The target is a HEPN domain-containing protein from Pseudonocardiaceae.

Target sequence: MSHPLGPLAHNMTAYAIYATAQAEMRRAYALIDAGNYLGAAEEIDSAARAAEVLVIASEGVDEGRAEHWRRVVHARRRFAERARGRGRGTRVPGGGVCGSPPTARGRGR

Starting antibody Fv, numbered sequentially along each chain: VH: QITLKESGPTLVKPTQTLTLTCTFSGFSLSTDYVAISWIRQPPGKALEWLALIFSSDTKYNNPSLKSRLTVTKDTSKNQVVLTMTNMDPVDTATYYCARLAFFFSFGYWGQGTLVTVSS VL: DIQMTQSPSSLSTSVGDRVTITCRASQGINSDLAWYQQKPGKAPKLLIYEASRLQSGVASRFSGSGSGTDFTFTISSLQPEDVATYFCQQTNNLPWTFGQGTKLEIK

The two are predicted to dock like this:
């Protein structure tokens, strides 16, 4: 399998952006497991912005890498939206009893 | 046809704040992944990268000037603005805006504007 | 910061001559180097990226080579319209930095 950064794998700017975003995604999954869905959405949004930078850096050089990063941007944006939807639907402000996460996907956009 | 153009004062007194505007066409801050950079060249010296702002509002500043630089965008006007505080004669330079391209190169540049800092 | 040292500062040669300009990075930058042309009163123009890749619409007489710290820009046969200042940019690590430029003239 080729490196996710492709021809940018040895570029220190691209690597730092990529590595930071990977750490953000790991934190987001941990926040989801802890029930902090709004915090997770913030981390995912930041990782999506990092992917946008990698789209720009890849265009015109490796269209396969640019298309990969475009798909990552869209996936991360959708994931952040779902996490925000769960945060609004399951979070009880002020420490009240938290209901179960919504089991139906009829809310949210 | 992508174009960029710098505008603002050409003469600034020491200690004043410089404000430069980059107006561009052929792309939009609202629709695409784009980034605009400010780059300057003092007479007879190398170009110096100053700042970068993405349409997502992600920002990077050259650490050597970081406390003096602010870069912002105005999406409705399709503009990016550089503000640089406490100008000094050593800041006399031609100031360019440029659009970031692949491998972090700069594929499109404005024609530049000379800013002279003097009493 | 990565310092880029460009050589020579100026160069005067004849139409048809081979022109060579060099850039040296103060630390390894792999192939993360771009070359630009700037004519007086005009915007800089990207010629080469990733050390050796020719930008679309750029004449084939222009080329670049090198990796690591030492890079070369070549015009295989100088044309009158090539009178300009040429400069390199490292694109490896922030802050991105530029060579001081080489002014190319025709004798």
């Amino acid at each position: 399998m080729s490196h996710p950064l492709g021809p940018l794998a040895h570029n220190m700017t691209a690597y730092a952006i990529y590595a930071t975003a990977q750490a953000e995604m790991r934190r987001a999954y941990a926040l989801i497991d802890a029930g902090n869905y709004l915090g997770a959405a913030e981390e995912i949004d930041s990782a999506a912005r990092a992917a946008e930078v990698l789209v720009i850096a890849s265009e015109g050089v490796d269209e396969g890498r640019a298309e990969h990063w475009r798909r990552v941007v869209h996936a991360r944006r959708r994931f952040a939206e779902r996490a925000r939807g769960r945060g609004r639907g399951t979070r009880v402000p002020g420490g009240g009893v938290c209901g179960s996460p919504p089991t139906a996907r009829g809310r949210g956009r | 046809q992508i174009t960029l153009k710098e505008s603002g004062p050409t003469l600034v007194k020491p200690t004043q704040t410089l404000t430069l505007t980059c107006t561009f066409s052929g792309f939009s801050l609202s629709t695409d992944y784009v980034a605009i950079s400010w780059i300057r060249q003092p007479p007879g010296k190398a170009l110096e990268w100053l700042a970068l702002i993405f349409s997502s509002d992600t920002k990077y500043n050259n650490p050597s000037l970081k406390s003096r630089l602010t870069v912002t965008k105005d999406t409705s006007k399709n503009q990016v603005v550089l503000t640089m505080t406490n100008m000094d004669p050593v800041d006399t330079a031609t100031y360019y805006c440029a659009r970031l391209a692949f491998f972090f190169s700069f594929g499109y540049w404005g024609q530049g504007t000379l800013v002279t800092v003097s009493s | 910061d990565i310092q880029m040292t460009q050589s020579p500062s100026s160069l005067s040669t004849s139409v048809g001559d081979r022109v060579t300009i060099t850039c040296r990075a103060s630390q390894g930058i792999n192939s993360d180097l771009a070359w630009y042309q700037q004519k007086p009163g005009k915007a800089p123009k990207l010629l080469i990226y990733e050390a050796s890749r020719l930008q679309s619409g750029v004449a084939s007489r222009f080329s670049g080579s090198g990796s690591g710290t030492d890079f070369t820009f070549t015009i295989s046969s100088l044309q009158p319209e090539d009178v300009a200042t040429y400069f390199c940019q490292q694109t490896n690590n922030l802050p991105w930095t530029f060579g001081q430029g080489t002014k190319l003239e025709i004798k």

All structures and binding effects here are model predictions, and experiments might show something different.

## Variant 1: CDR-H3

Q: Does heavy-chain F102W leave the target bound more firmly than the starting design does?

A: No, it is predicted to be held about as firmly. Tryptophan lies against the target's E59, G60 and V61, just as phenylalanine does. The larger ring finds no new partner on this loop, and the starting design is kept.

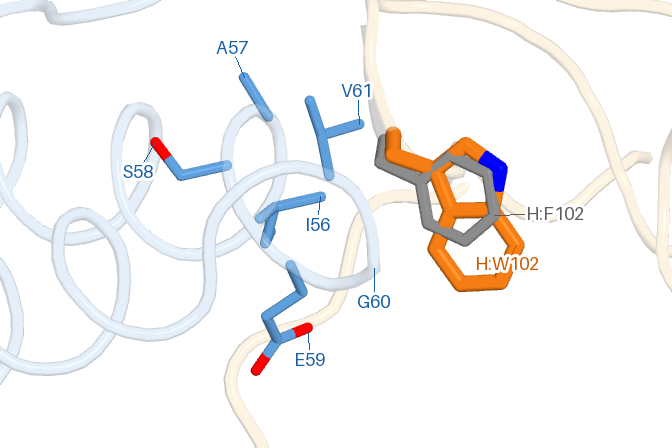
Heavy-chain F102W beside target E59, G60 and V61, with the old side chain gray, the new one orange and target residues blue. The close-ups each come from a single predicted structure, whose polar contacts are dashed; the text follows the consensus of the predictions, so the two can differ.

## Variant 2: CDR-L1 and CDR-L3

Q: Does light-chain D32T + W96Q strengthen, weaken or preserve binding?

A: It weakens binding, by the computed estimate. Threonine still touches target N11 but lacks aspartate's hydrogen bond to it, while glutamine gives up tryptophan's packing against target T13. Either loss could be responsible, and neither substitution is kept.

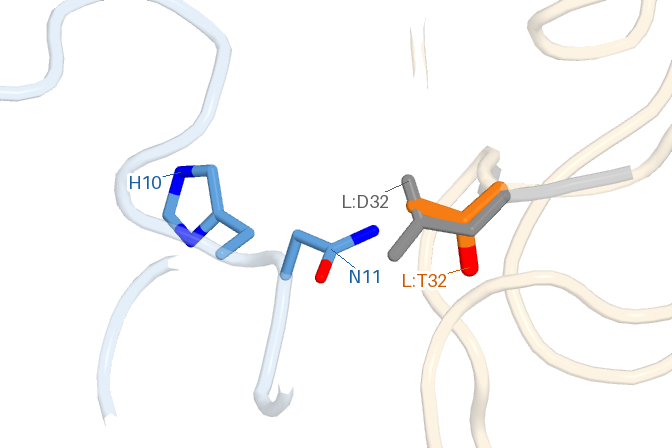
Light-chain D32T beside target H10 and N11.

## Variant 3: CDR-H3 and CDR-L3

Q: Which word fits the predicted binding of heavy-chain F102Y + light-chain N92D: stronger or weaker?

A: Neither; it is about equal. Tyrosine covers the same target residues as phenylalanine. Aspartate loses asparagine's hydrogen bond to the backbone of target H10 but gains one to that of M12. The main-chain pairing with target M12 and T13 survives, and the starting design stays.

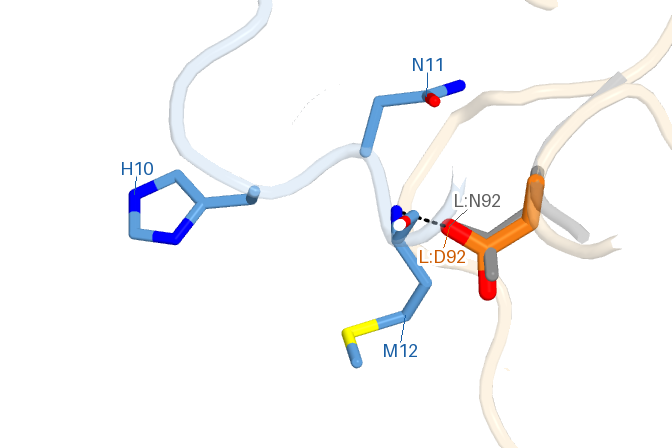
Light-chain N92D with target H10, N11 and M12.

## Variant 4: CDR-L3

Q: Is light-chain N92D + N93S deleterious to binding?

A: No, it is modelled as neutral. Aspartate again preserves the main-chain pairing, while the shorter serine only grazes target M12, where asparagine rested. Elsewhere, heavy-chain Y33 reaches target R70 and heavy-chain T58 hydrogen-bonds to target R49. These shifts may offset one another, and the pair is set aside.

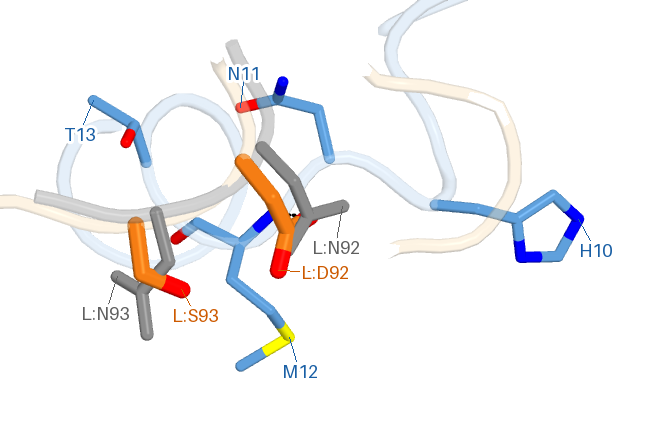
Light-chain N92D + N93S along target H10 to T13.

## Variant 5: CDR-H1 and CDR-H3

Q: Would heavy-chain Y33L + L100D make the binder better?

A: Probably not; predicted binding looks unchanged. Leucine meets E52, V55 and I56 on a target helix as tyrosine does, suggesting that a ring is optional here. Heavy-chain position 100 only brushes target I56 with either side chain. Other contacts come and go, including a lost backbone bond between heavy-chain F103 and target A57. The starting design remains.

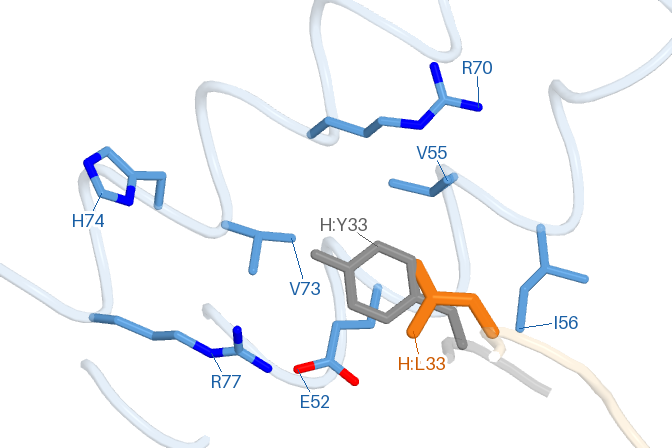
Heavy-chain Y33L facing target E52, V55 and I56.

## Variant 6: CDR-H3

Q: True or false: the heavy-chain F103I variant and the best design so far bind about equally?

A: False; the variant is predicted to bind better. Isoleucine keeps the contacts with target L8 and V61 and the backbone hydrogen bond to A57, but no longer reaches P7. Heavy-chain Y33 gains target R70, and light-chain N30 loses its bond to target H10. A smaller side chain may fit more easily around the backbone bond, though the contacts do not establish this. F103I is carried forward.

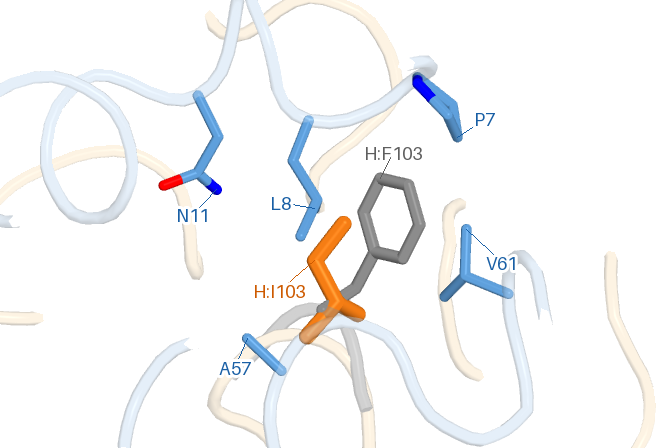
Heavy-chain F103I among target P7, L8, A57 and V61.

## Variant 7: CDR-L1

Q: Is the target held more firmly with light-chain D32N than in the best design so far?

A: No, about as firmly in the prediction. Asparagine keeps the hydrogen bond to target N11 and, having a donor group that aspartate lacks, adds one to the backbone of target H10. Neighboring bonds rearrange and light-chain N93 leaves target M12, perhaps cancelling any benefit. The variant is set aside.

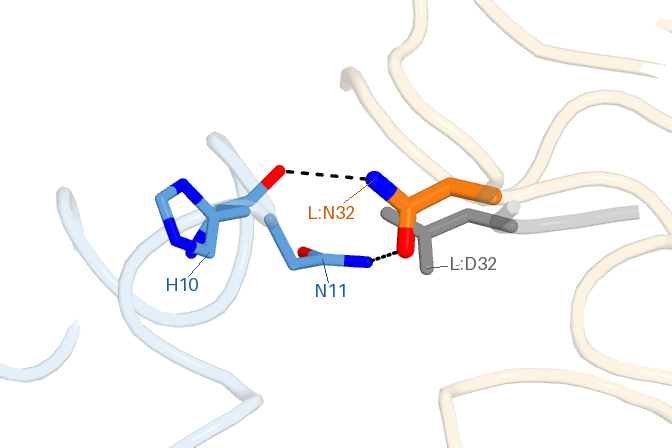
Light-chain D32N next to target H10 and N11.

## Variant 8: CDR-H1

Q: What is your estimate for heavy-chain Y33M: does it strengthen, weaken or preserve binding?

A: It preserves binding, as computed. Methionine stays against target E52 and V55 but gives up I56 and R70. Partial coverage of this helical surface by a flexible, nonpolar side chain appears sufficient. Tyrosine stays.

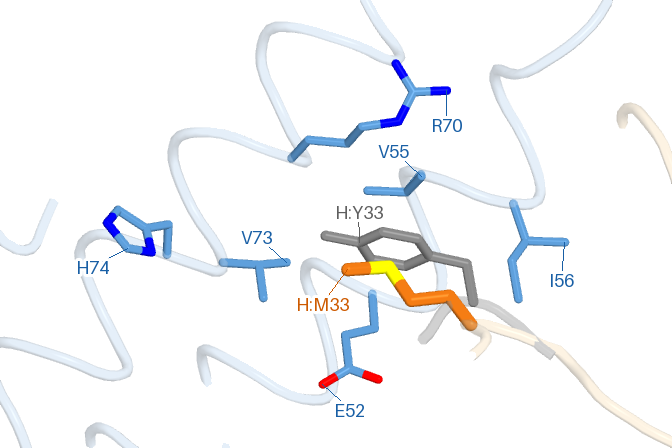
Heavy-chain Y33M with target E52, V55, I56 and R70.

## Variant 9: CDR-H1 and CDR-H3

Q: Stronger or weaker: how does heavy-chain D32E + F102L bind?

A: Predicted binding is far weaker. Heavy-chain D32 forms a salt bridge with target R77, despite lying near the like-charged E52, whereas the longer glutamate makes no lasting contact. Leucine retains target G60 but loses E59. Heavy-chain L100 also leaves target I56, and light-chain Y49 loses its bond to the backbone of target G60. The missing salt bridge is a plausible cause, but neither substitution is tested alone. Both are dropped.

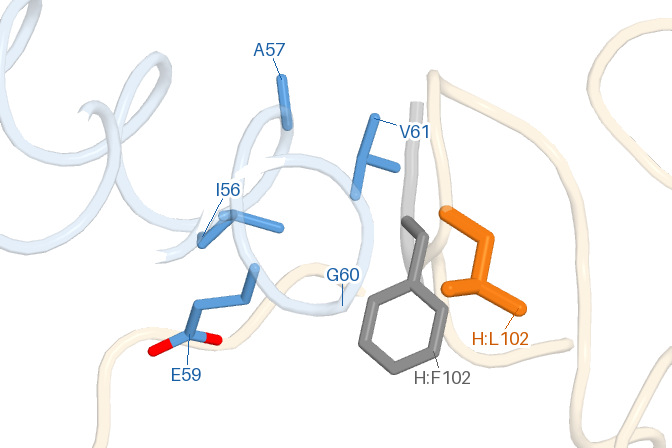
Heavy-chain F102L near target E59, G60 and V61.

## Variant 10: CDR-H3

Q: Does heavy-chain F102G harm binding?

A: No; it is predicted to be advantageous. Phenylalanine rests on target E59 and G60, while glycine merely skims I56, A57, E59 and V61. Heavy-chain Y33 gains target V73, but heavy-chain Y60 loses target I17 and light-chain W96 loses target T13. These contacts do not explain the improvement; glycine's flexibility may let the loop settle with less strain. F102G joins F103I in the best design so far.

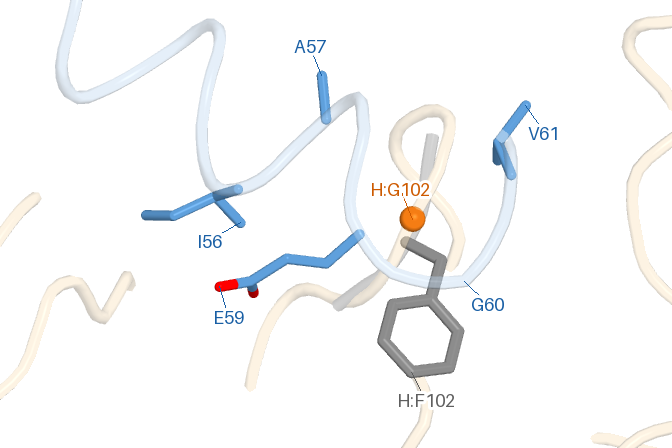
Heavy-chain F102G beside target I56, A57 and E59 to V61.

## Variant 11: CDR-L1

Q: Would light-chain D32N improve this updated binder?

A: Probably not; modelled binding looks the same. Asparagine again keeps target N11 and adds a bond to the backbone of H10. Light-chain N92 shifts its own bond from target H10 to M12, so the new bond at H10 may simply replace an old one. Aspartate stays.

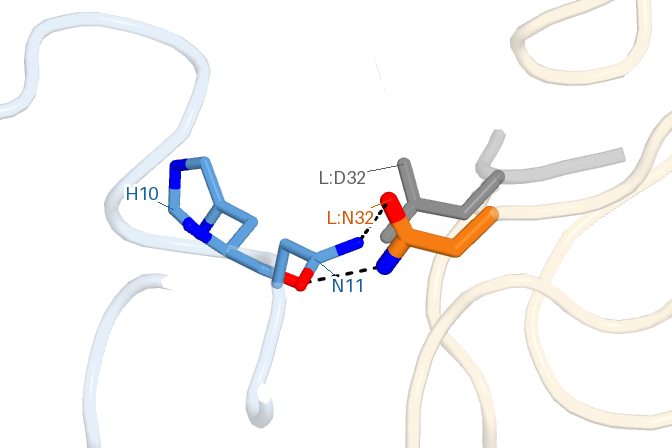
Light-chain D32N with target H10 and N11.

## Variant 12: CDR-H1

Q: Claim: the heavy-chain Y33G variant binds about as well as the best design so far. True or false?

A: False; it is expected to bind worse. Tyrosine spans target E52, V55, I56, R70 and V73, whereas glycine scarcely reaches I56. Light-chain W96 regains target T13, apparently without compensating. Since leucine and methionine are tolerated, heavy-chain position 33 seems to need bulk against the helices. Tyrosine is retained.

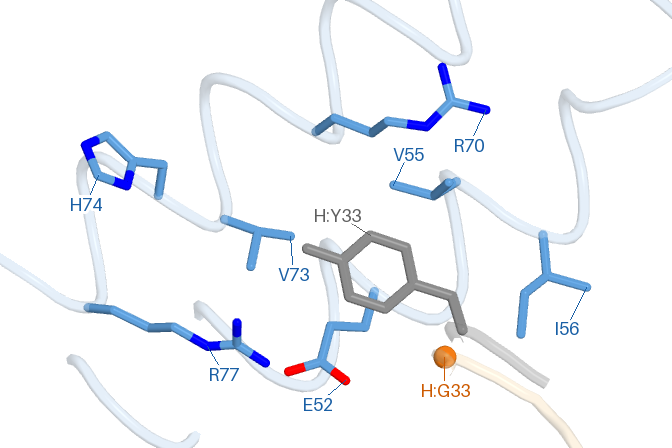
Heavy-chain Y33G facing target E52, V55, I56, R70 and V73.

## Variant 13: CDR-L3

Q: Does light-chain N92M give a firmer hold on the target?

A: No, the predicted hold is about as firm. Methionine cannot reproduce asparagine's side-chain hydrogen bonding, but it lies along target H10, N11 and M12 and keeps the main-chain pairing with M12 and T13. As with aspartate, the backbone seems to matter more than the side chain. Asparagine stays.

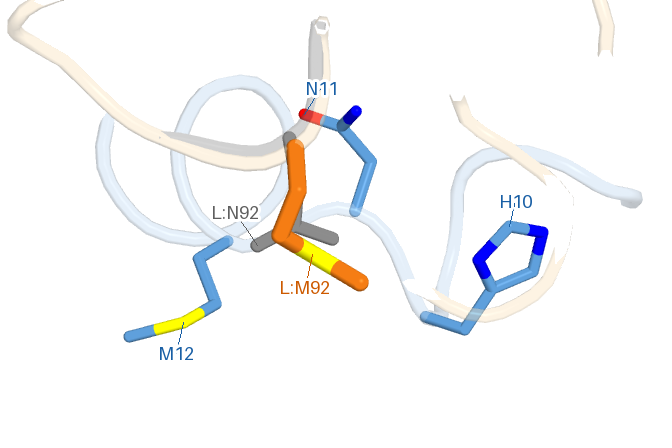
Light-chain N92M along target H10, N11 and M12.

## Variant 14: CDR-H2 and CDR-L1

Q: Would you expect heavy-chain Y60F + light-chain D32N to strengthen, weaken or preserve binding?

A: The pair preserves it, by this prediction. Either ring at heavy-chain position 60 makes only glancing contact with target I17, so the hydroxyl probably contributes little. Light-chain N32 again takes over the bond to target H10 from light-chain N92. The best design so far is unchanged.

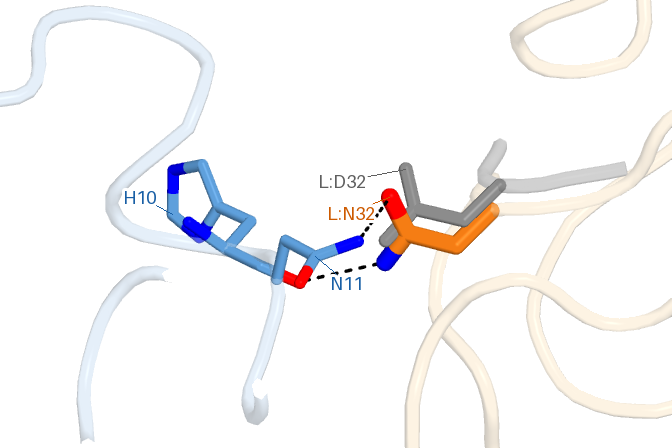
Light-chain D32N near target H10 and N11.

## Variant 15: CDR-H3

Q: Is binding stronger or weaker with heavy-chain F104E?

A: Far weaker, according to the prediction. Phenylalanine nestles among target N11, T13, A14 and A57. The glutamate variant cannot be placed reliably, so its contacts are unknown. A likely explanation is that this uncharged patch suits a nonpolar ring and offers no countercharge for a buried carboxylate. Phenylalanine is kept.

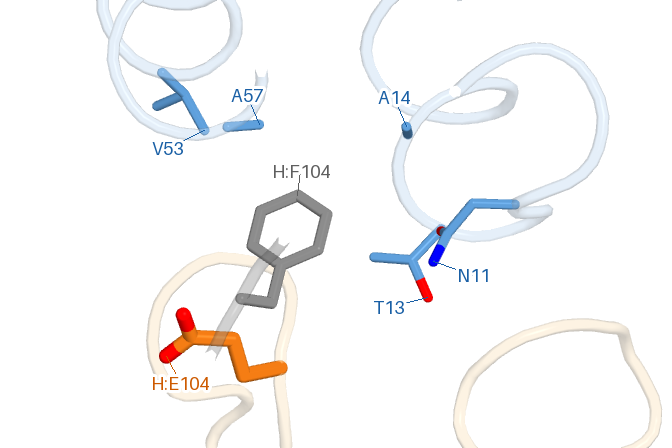
Heavy-chain F104E with target N11, T13, A14 and A57.

## Variant 16: CDR-H3 and CDR-L1

Q: Is heavy-chain I103G + light-chain D32N deleterious to binding?

A: No; the pair is computed to be advantageous. Glycine gives up isoleucine's contacts with target L8 and V61 but keeps the backbone bond to A57. Asparagine bonds to target H10 and N11, and light-chain W96 regains its bond to target T13. Because D32N alone is neutral in the same design, the gain probably comes from I103G or the combination, perhaps through a more relaxed loop. Both are carried forward.

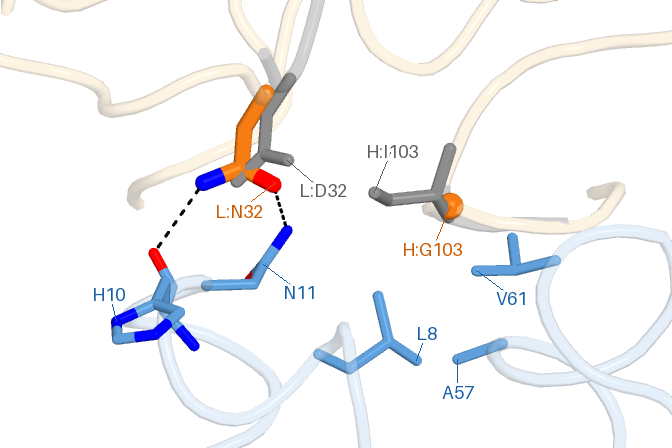
Heavy-chain I103G + light-chain D32N with target L8, H10, N11, A57 and V61.

## What this target wants

Variant 16 is the best overall and is predicted to bind far better than the start, from which it differs by heavy-chain F102G + F103G and light-chain D32N.

Final sequence: VH: QITLKESGPTLVKPTQTLTLTCTFSGFSLSTDYVAISWIRQPPGKALEWLALIFSSDTKYNNPSLKSRLTVTKDTSKNQVVLTMTNMDPVDTATYYCARLAGGFSFGYWGQGTLVTVSS VL: DIQMTQSPSSLSTSVGDRVTITCRASQGINSNLAWYQQKPGKAPKLLIYEASRLQSGVASRFSGSGSGTDFTFTISSLQPEDVATYFCQQTNNLPWTFGQGTKLEIK

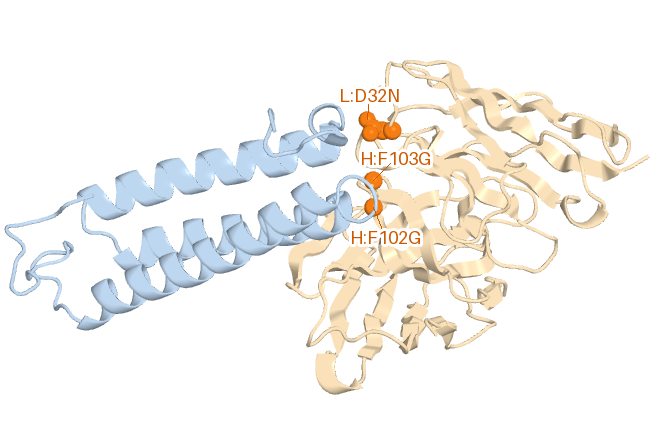
The final complex, with the target pale blue, the binder pale orange and side chains that differ from the start as orange spheres.

The predictions favor bulk at selected heavy-chain positions. F104 occupies the uncharged patch around target A14 and A57, and position 33 covers the helical surface at target E52 and V55, with tyrosine, leucine or methionine. Heavy-chain positions 102 and 103 do best as glycine among the residues tried, with the backbone bond from 103 to target A57 intact.

On the light chain, the predictions favor hydrogen bonding to target H10 through T13. Position 32 supplies it with aspartate or asparagine, and W96 adds a bond to target T13. Position 92 pairs through its backbone and accepts asparagine, aspartate or methionine.

The changes to avoid, by these predictions, are glutamate at heavy-chain 104 and glycine at heavy-chain 33. Heavy-chain D32E + F102L and light-chain D32T + W96Q are also disfavored, though in neither pair can the loss be assigned to one substitution.